The target is a DUF1828 domain-containing protein.

Target sequence: MGLKEQICRAFCENVRITAFSGGVAICTPYKNFISGDLIGIYALGPKSGLYRLVDNALTIAFLEAEGATMDAASRREALSQILVQHGAAYDEEMGEIFIDGITEADLPKAVLEFSALLLRLNDLILLTVERVKNAFEDDVRAAIRDEMDKRHVRYVEGQPVSPDLTDVTPDMVFYPEDRDPVALFIATNDSKLWQAMLLRVIADSERHLPLSVVAVLETETSVSQKVRLQADNRLDAAPRYKSGPIDTIQRIARVVVGNEAATVH

Starting binder: MTAAERSFLALGRKQARRMAKVVKKRGADAGSGLGPDLDTALSVFEHFARFAARKAMERHGADLSPEDEERLIEELLEELREAIAA

The two are predicted to dock like this:
């Protein structure tokens, strides 16, 4: 048996097909490197002689579970570029990657090409710098939203504290009842910490605004030591999220509402 | 409820809503009331939910007992069943 025939046999021996009422499920020999599972493809139809290939809403879901959310514009751009190259699309409502309009004659080739596409989409995890950064920011935003919603604290995101202070825009501003507003910076670098400290100075010295300023750092080493120590001395709080996520959120809440426990029931 | 559990449930509920739409659309398109086989959809969702739970715990440096993991996954499965039935 020649090498060509051996290679073909290896592909064929590891493909499994299961029929269901709407088409066929195809278990490919390719592993999803995120989940470790074999990649599964569904060929839906035929409908008017044409098939649709779908990933059954799993590819993007597993990426999101790893922390590679589609909230990042660069990740959405990369997704779109890869899909266009493969003649595929993403149904955001259904969460599905799909290729439409496939004839029965073309289906075997389309399955191979779709498998390659799904493997390539694992490369979206290679935006690791953005993934790590986005995971920290996403976790902080989600936890803060949940905590402030439970405490019935009004807040805005991405808005300046004053219309003429757009250069030092906090990530969030909290407006507790009968207390000063609190500006939050999610400090992914030295520049964000300097912006927080600058806002603190402007509020105190130039505008006399009653404002508290808090920054959240990912770790002790996520920013330079000199800037970190300045932030610890100048800001109302500068907790480190990875050292204690729950404690970090509670420290921020304490600045916002004081020691008053909000009833969440 | 911990931050890890909130993160997991948010992803799980998002995926449950997506899968319910897929099941209902394929059933409506086929005229049979069957999209992807319901048992298959539930099995696939359970597998995803277990993976998402482990990843959420890993990201948050948290632990989830096997009992609590199964309870939360069963909650999500019930939500999926309800969303499909609605």
């Amino acid at each position: 048996m020649g090498l060509k025939e051996q290679i073909c046999r290896a592909f064929c021996e590891n493909v499994r097909i299961t029929a269901f009422s709407g088409g066929v499920a195809i278990c490919t020999p390719y592993k999803n490197f995120i989940s470790g599972d074999l990649i599964g493809i569904y060929a839906l139809g035929p409908k008017s002689g044409l098939y649709r290939l779908v990933d059954n809403a799993l590819t993007i879901a597993f990426l999101e579970a790893e922390g590679a959310t589609m909230d990042a514009a660069s990740r959405r751009e990369a997704l779109s570029q890869i899909l266009v190259q493969h003649g595929a699309a993403y149904d955001e409502e259904m969460g599905e990657i799909f290729i439409d309009g496939i004839t029965e004659a073309d289906l075997p080739k389309a399955v191979l090409e779709f498998s390659a596409l799904l493997l390539r989409l694992n490369d979206l995890i290679l935006l690791t710098v953005e993934r790590v950064k986005n995971a920290f920011e996403d976790d902080v935003r989600a936890a803060i939203r949940d905590e402030m919603d439970k405490r019935h604290v009004r807040y805005v995101e991405g808005q300046p504290v004053s219309p003429d202070l757009t250069d030092v825009t906090p990530d969030m501003v909290f407006y507790p009842e009968d207390r000063d507003p609190v500006a939050l910076f999610i400090a992914t670098n030295d520049s964000k910490l300097w912006q927080a400290m600058l806002l603190r100075v402007i509020a105190d010295s130039e505008r006399h605004l009653p404002l508290s300023v808090v920054a959240v750092l990912e770790t002790e080493t996520s920013v330079s030591q000199k800037v970190r120590l300045q932030a610890d001395n100048r800001l109302d709080a500068a907790p480190r999220y990875k050292s204690g996520p729950i404690d970090t959120i509670q420290r921020i809440a304490r600045v916002v509402v004081g020691n008053e426990a909000a009833t969440v029931h | 409820m911990t931050a890890a559990e909130r993160s997991f449930l948010a992803l799980g509920r998002k995926q449950a809503r997506r899968m319910a739409k897929v099941v209902k659309k394929r059933g409506a398109d086929a005229g049979s009331g069957l999209g992807p086989d319901l048992d298959t959809a539930l099995s696939v969702f359970e597998h995803f939910a277990r993976f998402a739970a482990r990843k959420a715990m890993e990201r948050h440096g948290a632990d989830l007992s096997p009992e609590d993991e199964e309870r939360l996954i069963e909650e999500l499965l019930e939500e999926l069943r309800e969303a499909i039935a609605a």

Every structure and binding effect described here comes from computer prediction rather than a laboratory test.

## Design 1: R6D

The binder's R6, in helix 1, has no steady contact with the target. Does R6D help or hurt binding?

Prediction: It hurts. The aspartate makes no steady contact either, so the contacts don't explain the loss. The starting binder remains the template, the best design so far.

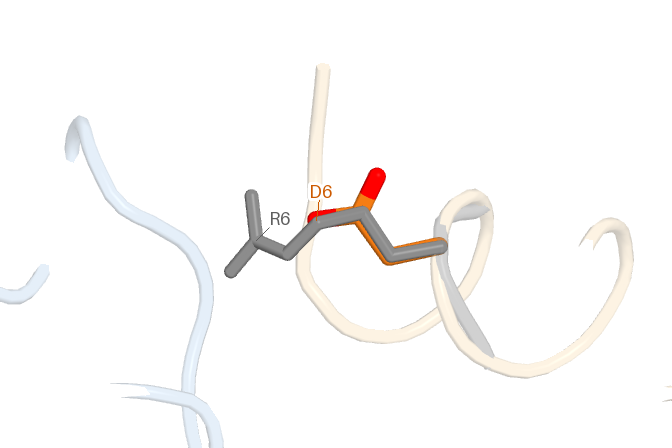
R6D, with no target residue near enough to draw; close-ups show old side chains in gray, new ones in orange and target residues in blue. Only one of the repeated predictions is pictured each time, with dashes for its possible hydrogen bonds; the text follows the consensus of the predictions, so the two can differ.

## Design 2: L11H, K14Y, P36L

In helix 1, L11 rests against the target's E64 and K14 forms a salt bridge with it. P36, in the binder's loop, grazes the target's F20. Does the L11H, K14Y, P36L variant bind more tightly than the template?

Prediction: No, binding is much weaker. No reliable bound structure emerges, and the blame can't be divided among the edits.

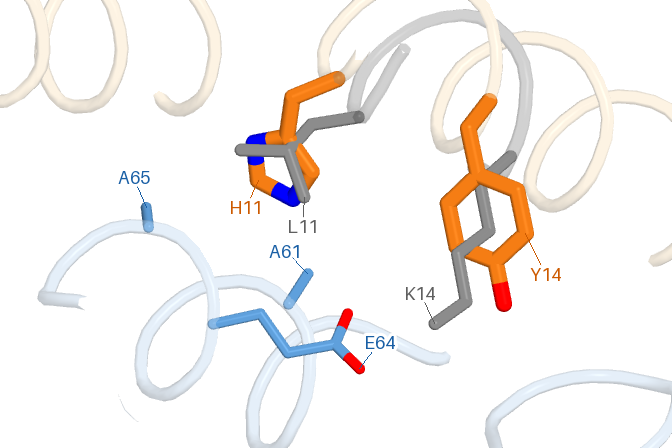
L11H and K14Y beside the target's A61, E64 and A65.

## Design 3: F51W

F51, in helix 2, nestles among the target's I34, S35, F62, A65 and E66. How does F51W compare with the template?

Prediction: It probably falls far short. Tryptophan keeps only I34 and F62, the binder shifts, and its K21 stops packing against the target's E93. The double ring seems too bulky for this spot.

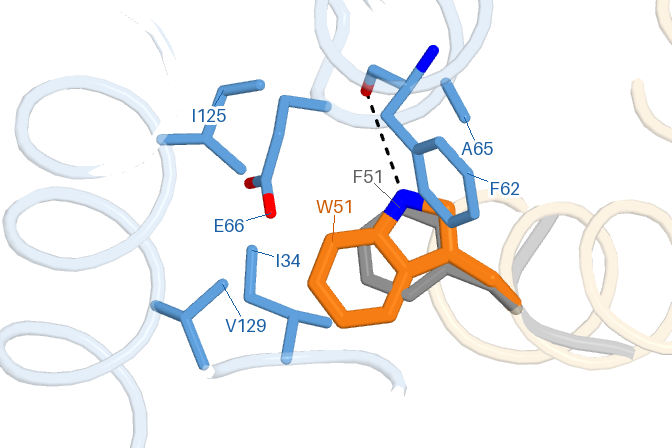
F51W near the target's I34, F62, A65 and E66.

## Design 4: V22I

V22, in helix 1, lies against the target's M94 and E96. Does V22I help or hurt?

Prediction: It helps. Isoleucine touches the same two residues, and its extra carbon may fill the space beside the greasy methionine more snugly. V22I joins the template.

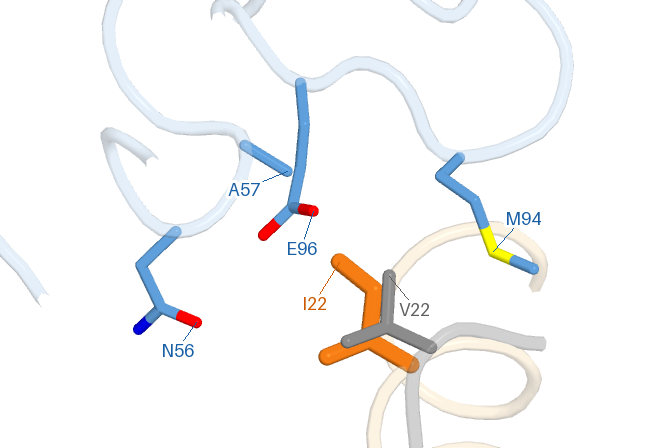
V22I with the target's N56, A57, M94 and E96.

## Design 5: A52W

A52, in helix 2, just brushes the target's A65. Does A52W tighten binding?

Prediction: No, binding is much weaker. Tryptophan packs against A65, as the binder's L11 now does, but F48 loses that residue and F51 loses the target's E66. The large ring likely crowds out its neighbours' contacts.

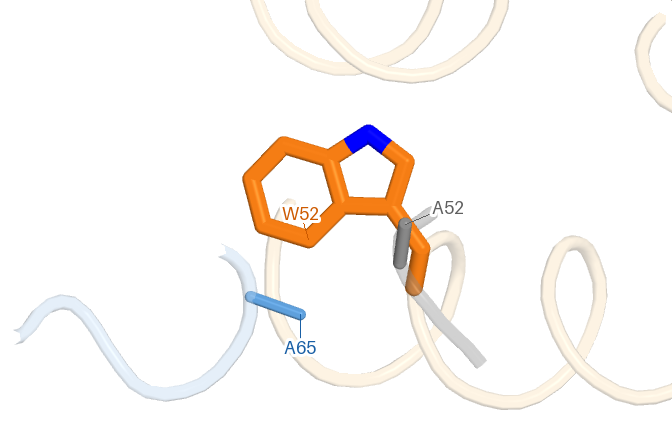
A52W opposite the target's A65.

## Design 6: G31Y, S32V, F48Y

The loop residues G31 and S32 have no lasting target contacts, while F48, in helix 2, covers the target's A61, F62 and A65. How do G31Y, S32V and F48Y together compare with the template?

Prediction: They probably outperform it. Y31 packs against the target's N56 and L58 and hydrogen bonds to the N56 backbone. V32 meets the target's T18 and F20 and makes a backbone hydrogen bond to Y42. Y48 keeps the old ring's partners and adds a hydrogen bond to the A61 backbone.

The binder shifts, trading a few helix 1 contacts for others. A newly anchored loop plausibly contributes, though no edit can be credited alone. All three join the template.

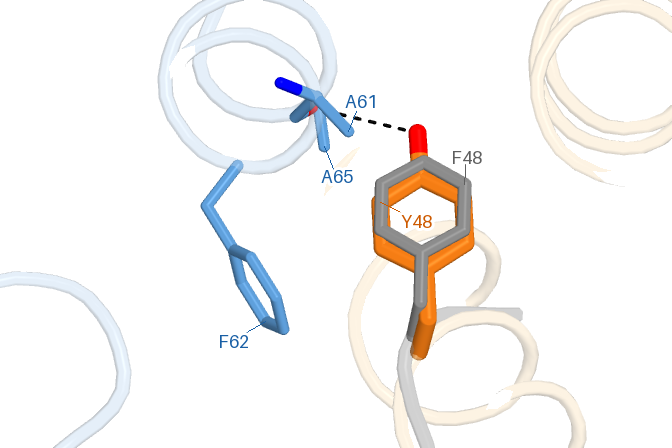
F48Y against the target's A61, F62 and A65.

## Design 7: L34N, Y48R, K55H

The loop's L34 leans on the target's Y42. In helix 2, Y48 sits on the target's A61, F62 and A65, and K55 forms a salt bridge with E66. Do L34N, Y48R and K55H help or hurt?

Prediction: They hurt badly. N34 and H55 hydrogen bond to the old partners, but R48 leaves its patch for the target's L58. The binder moves, and V32 loses its backbone bond. Exchanging nonpolar packing for polar contacts may be the problem.

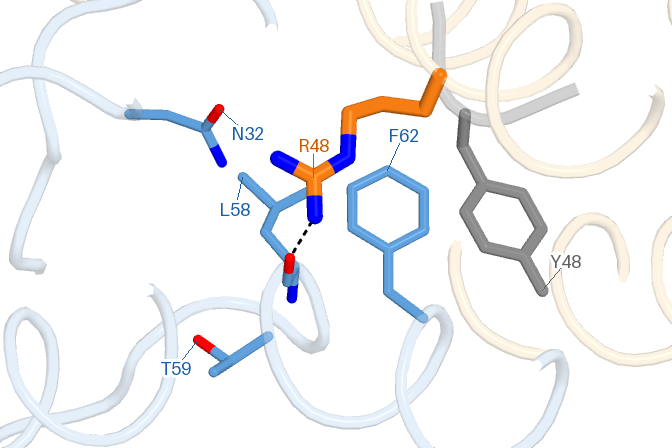
Y48R near the target's N32, L58, T59 and F62.

## Design 8: A30V

A30, in the loop, hydrogen bonds through its backbone to the target's N56. Does A30V bind more tightly?

Prediction: No, binding is essentially unchanged. Valine keeps that bond and reaches the target's F20, but the binder's R26 loses its backbone bond to the target's S21, perhaps cancelling the gain. The template keeps A30.

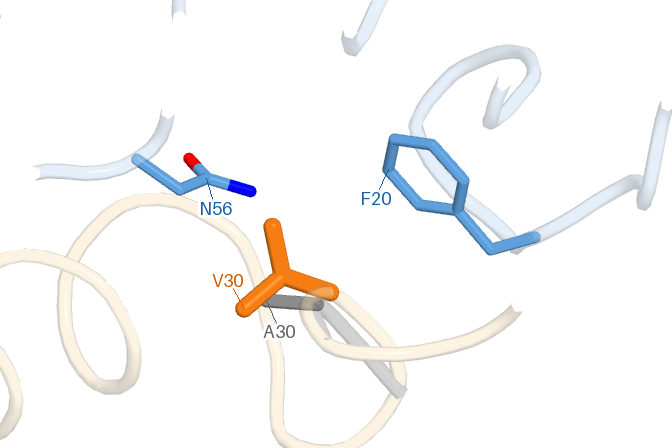
A30V with the target's F20 and N56.

## Design 9: R18S, R26L, F51R

In helix 1, R18 pairs with the target's E64 and touches M94 and G95. R26 pairs with the target's E96, hydrogen bonds to S21 and N56, and lies along L44 and V54, close to the like-charged R52. F51 occupies its site by the target's F62. How does the R18S, R26L, F51R variant fare?

Prediction: It probably does far worse than the template, and no dependable binding arrangement appears. Removing two salt bridges while putting a charge into a largely nonpolar site may be too much at once.

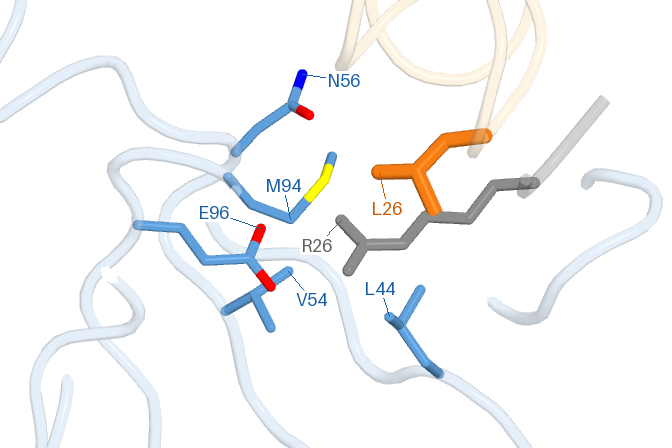
R26L amid the target's L44, V54, N56, M94 and E96.

## Design 10: K14I

K14, in helix 1, forms a salt bridge with the target's E64. Does K14I help or hurt?

Prediction: Neither. Isoleucine has no steady contact, so this bridge looks dispensable, perhaps because R18 also pairs with E64. The template keeps K14.

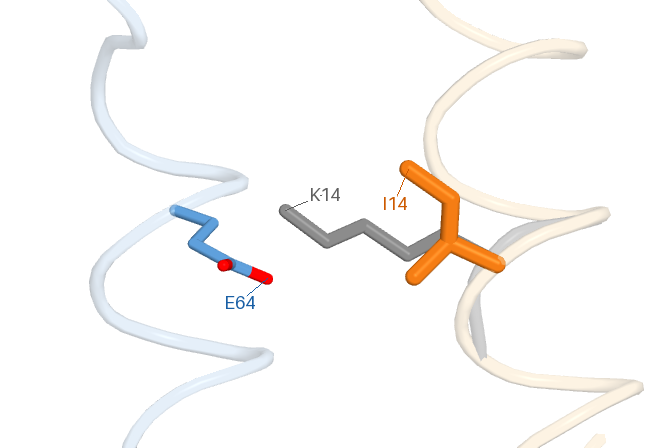
K14I beside the target's E64.

## Design 11: R18A

R18 supplies the other bridge to the target's E64 and packs against M94 and G95. Does R18A bind more tightly?

Prediction: No, binding is about the same. Alanine only skims the target's A57 and M94. Either bridge can apparently go on its own, suggesting that R18S was not the main trouble in design 9. The template keeps R18.

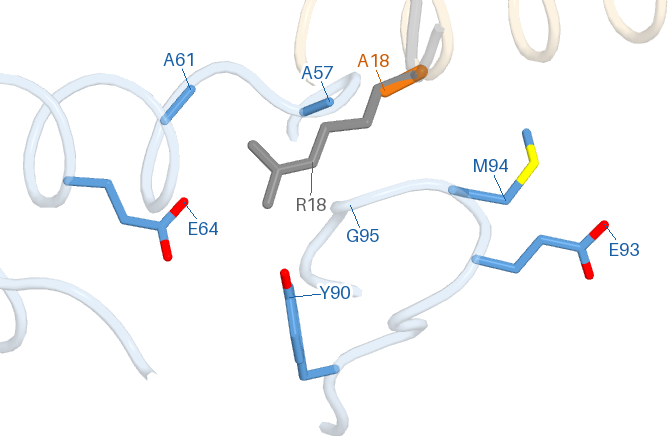
R18A near the target's A57, E64, M94 and G95.

## Design 12: Q15W, I22L, F51A

In helix 1, Q15 hydrogen bonds to the target's A57 backbone and touches A61, while I22 contacts N56 and M94. F51 packs around the target's F62. How do Q15W, I22L and F51A compare with the template?

Prediction: They probably underperform it. W15 spreads over the target's A61, E64 and A65 and hydrogen bonds to E64, and L22 keeps the same partners. But A51 loses all steady contact, R18 loses its salt bridge and Y48 its hydrogen bond. The emptied site at position 51 is one plausible cause.

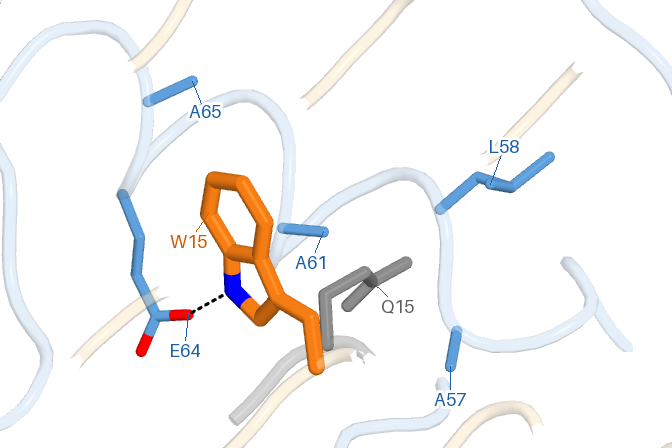
Q15W with the target's A57, A61, E64 and A65.

## Design 13: R26Y, D29S, Y48R

R26 links helix 1 to the target's S21, L44, V54, N56 and E96. The loop's D29 packs against the target's F20 and hydrogen bonds to S21, and Y48 covers the patch around A61. Do R26Y, D29S and Y48R help or hurt?

Prediction: They hurt severely. Y26 retains only L44, and S29 merely grazes F20. R48 again leaves its patch, this time forming a salt bridge with the target's D37. One new charge pair seemingly can't offset losses at three sites.

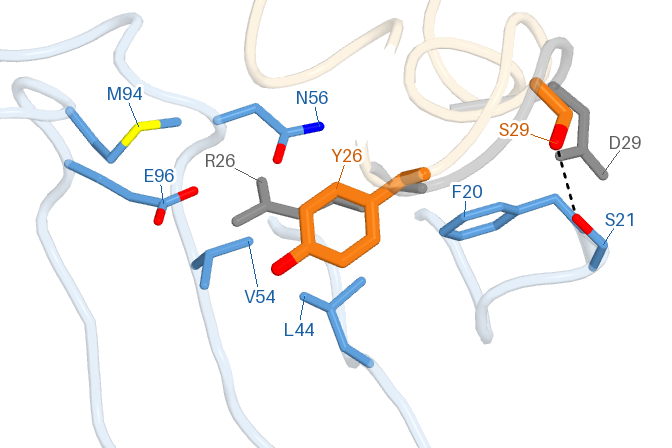
R26Y and D29S near the target's F20, S21, L44, N56 and E96.

## Design 14: D29S, L34M, Y48L

In the loop, D29 holds the target's F20 and S21, and L34 touches Y42. Y48 packs around the target's A61 and bonds to its backbone. Does the D29S, L34M, Y48L variant bind more tightly?

Prediction: No, it binds far more weakly. S29 gives up the hydrogen bonds, and M34 has no steady partner. L48 still touches A61 and F62 but lacks the hydroxyl needed for the backbone bond. Loop and helix both seem to loosen, and their shares can't be separated.

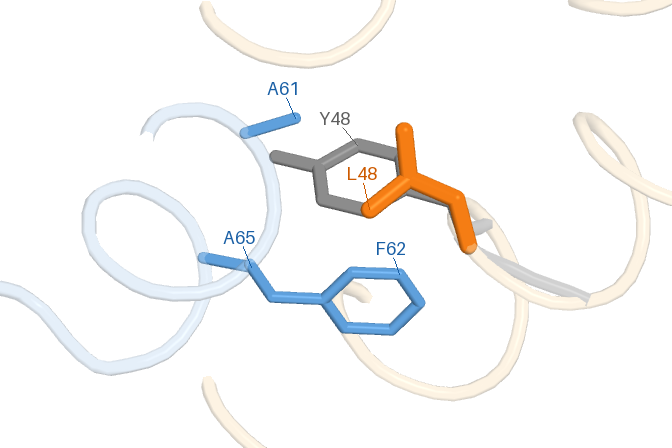
Y48L against the target's A61, F62 and A65.

## Design 15: K55R

K55, in helix 2, packs against the target's E66 and forms a salt bridge with it. How does K55R compare with the template?

Prediction: It probably matches it. Arginine keeps the packing without the bridge, hinting that this charge pair adds little. The template keeps K55.

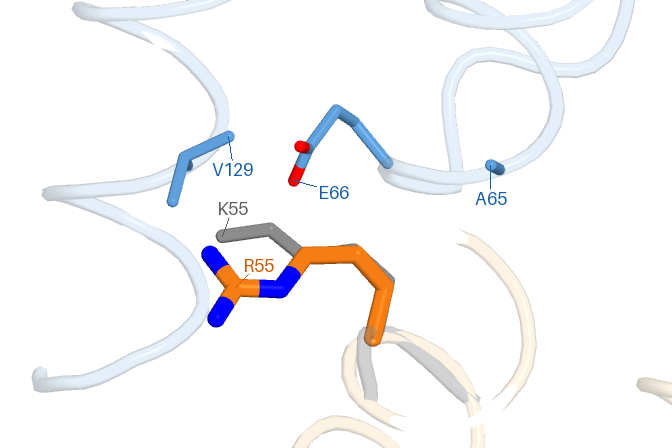
K55R near the target's A65, E66 and V129.

## Design 16: F51I

F51, in helix 2, contacts the target's I34, S35, F62, A65 and E66. Does F51I help or hurt?

Prediction: Neither. Isoleucine touches just S35 and F62, and the binder's Y48 loses its hydrogen bond. A medium-sized hydrophobic side chain appears sufficient here, and that bond may not be essential. The template keeps F51.

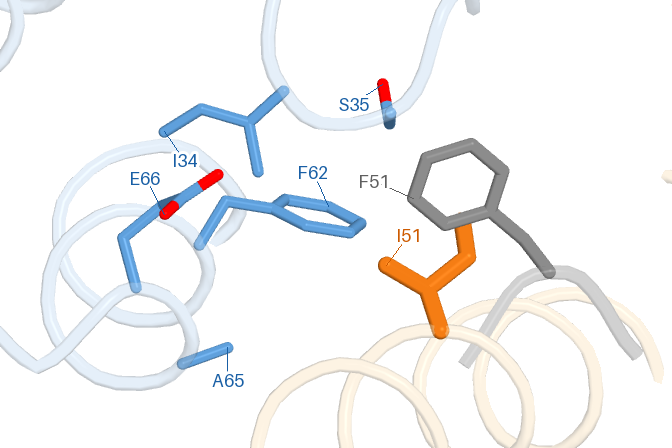
F51I among the target's I34, S35, F62, A65 and E66.

## What this target wants

The best design is design 6, which carries V22I, G31Y, S32V and F48Y and is predicted to bind far better than the starting binder.

Final binder: MTAAERSFLALGRKQARRMAKIVKKRGADAYVGLGPDLDTALSVFEHYARFAARKAMERHGADLSPEDEERLIEELLEELREAIAA

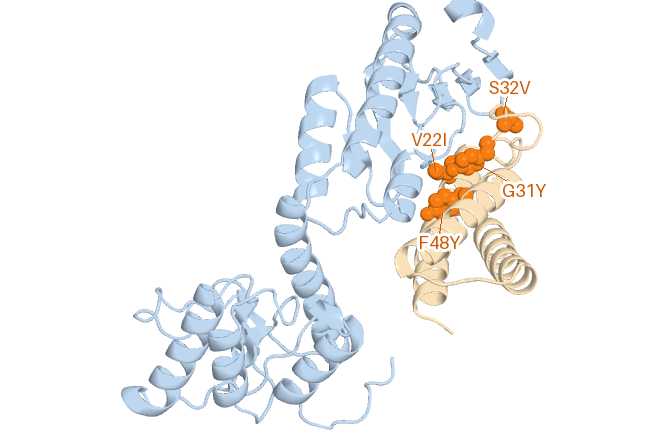
The final complex, with the target in pale blue, the binder in pale orange and side chains changed from the start as orange spheres.

In helix 1, the predictions favor isoleucine over valine at position 22, against the target's M94. They also support keeping R26, which combines packing, hydrogen bonds and a salt bridge to the target's E96, although it is never edited alone.

In the loop, they favor Y31 and V32, along with D29 and L34, gripping the target's F20, S21, Y42 and N56. In helix 2, they favor an aromatic ring at position 48 and phenylalanine or isoleucine at 51, around the target's F62. The evidence for those loop residues and for position 48 comes from combined edits.

The salt bridges from K14, R18 and K55 each look expendable individually. The predictions argue against tryptophan at 51 or 52 and aspartate at 6, and every design with arginine at 48 or 51 is computed to bind far more weakly.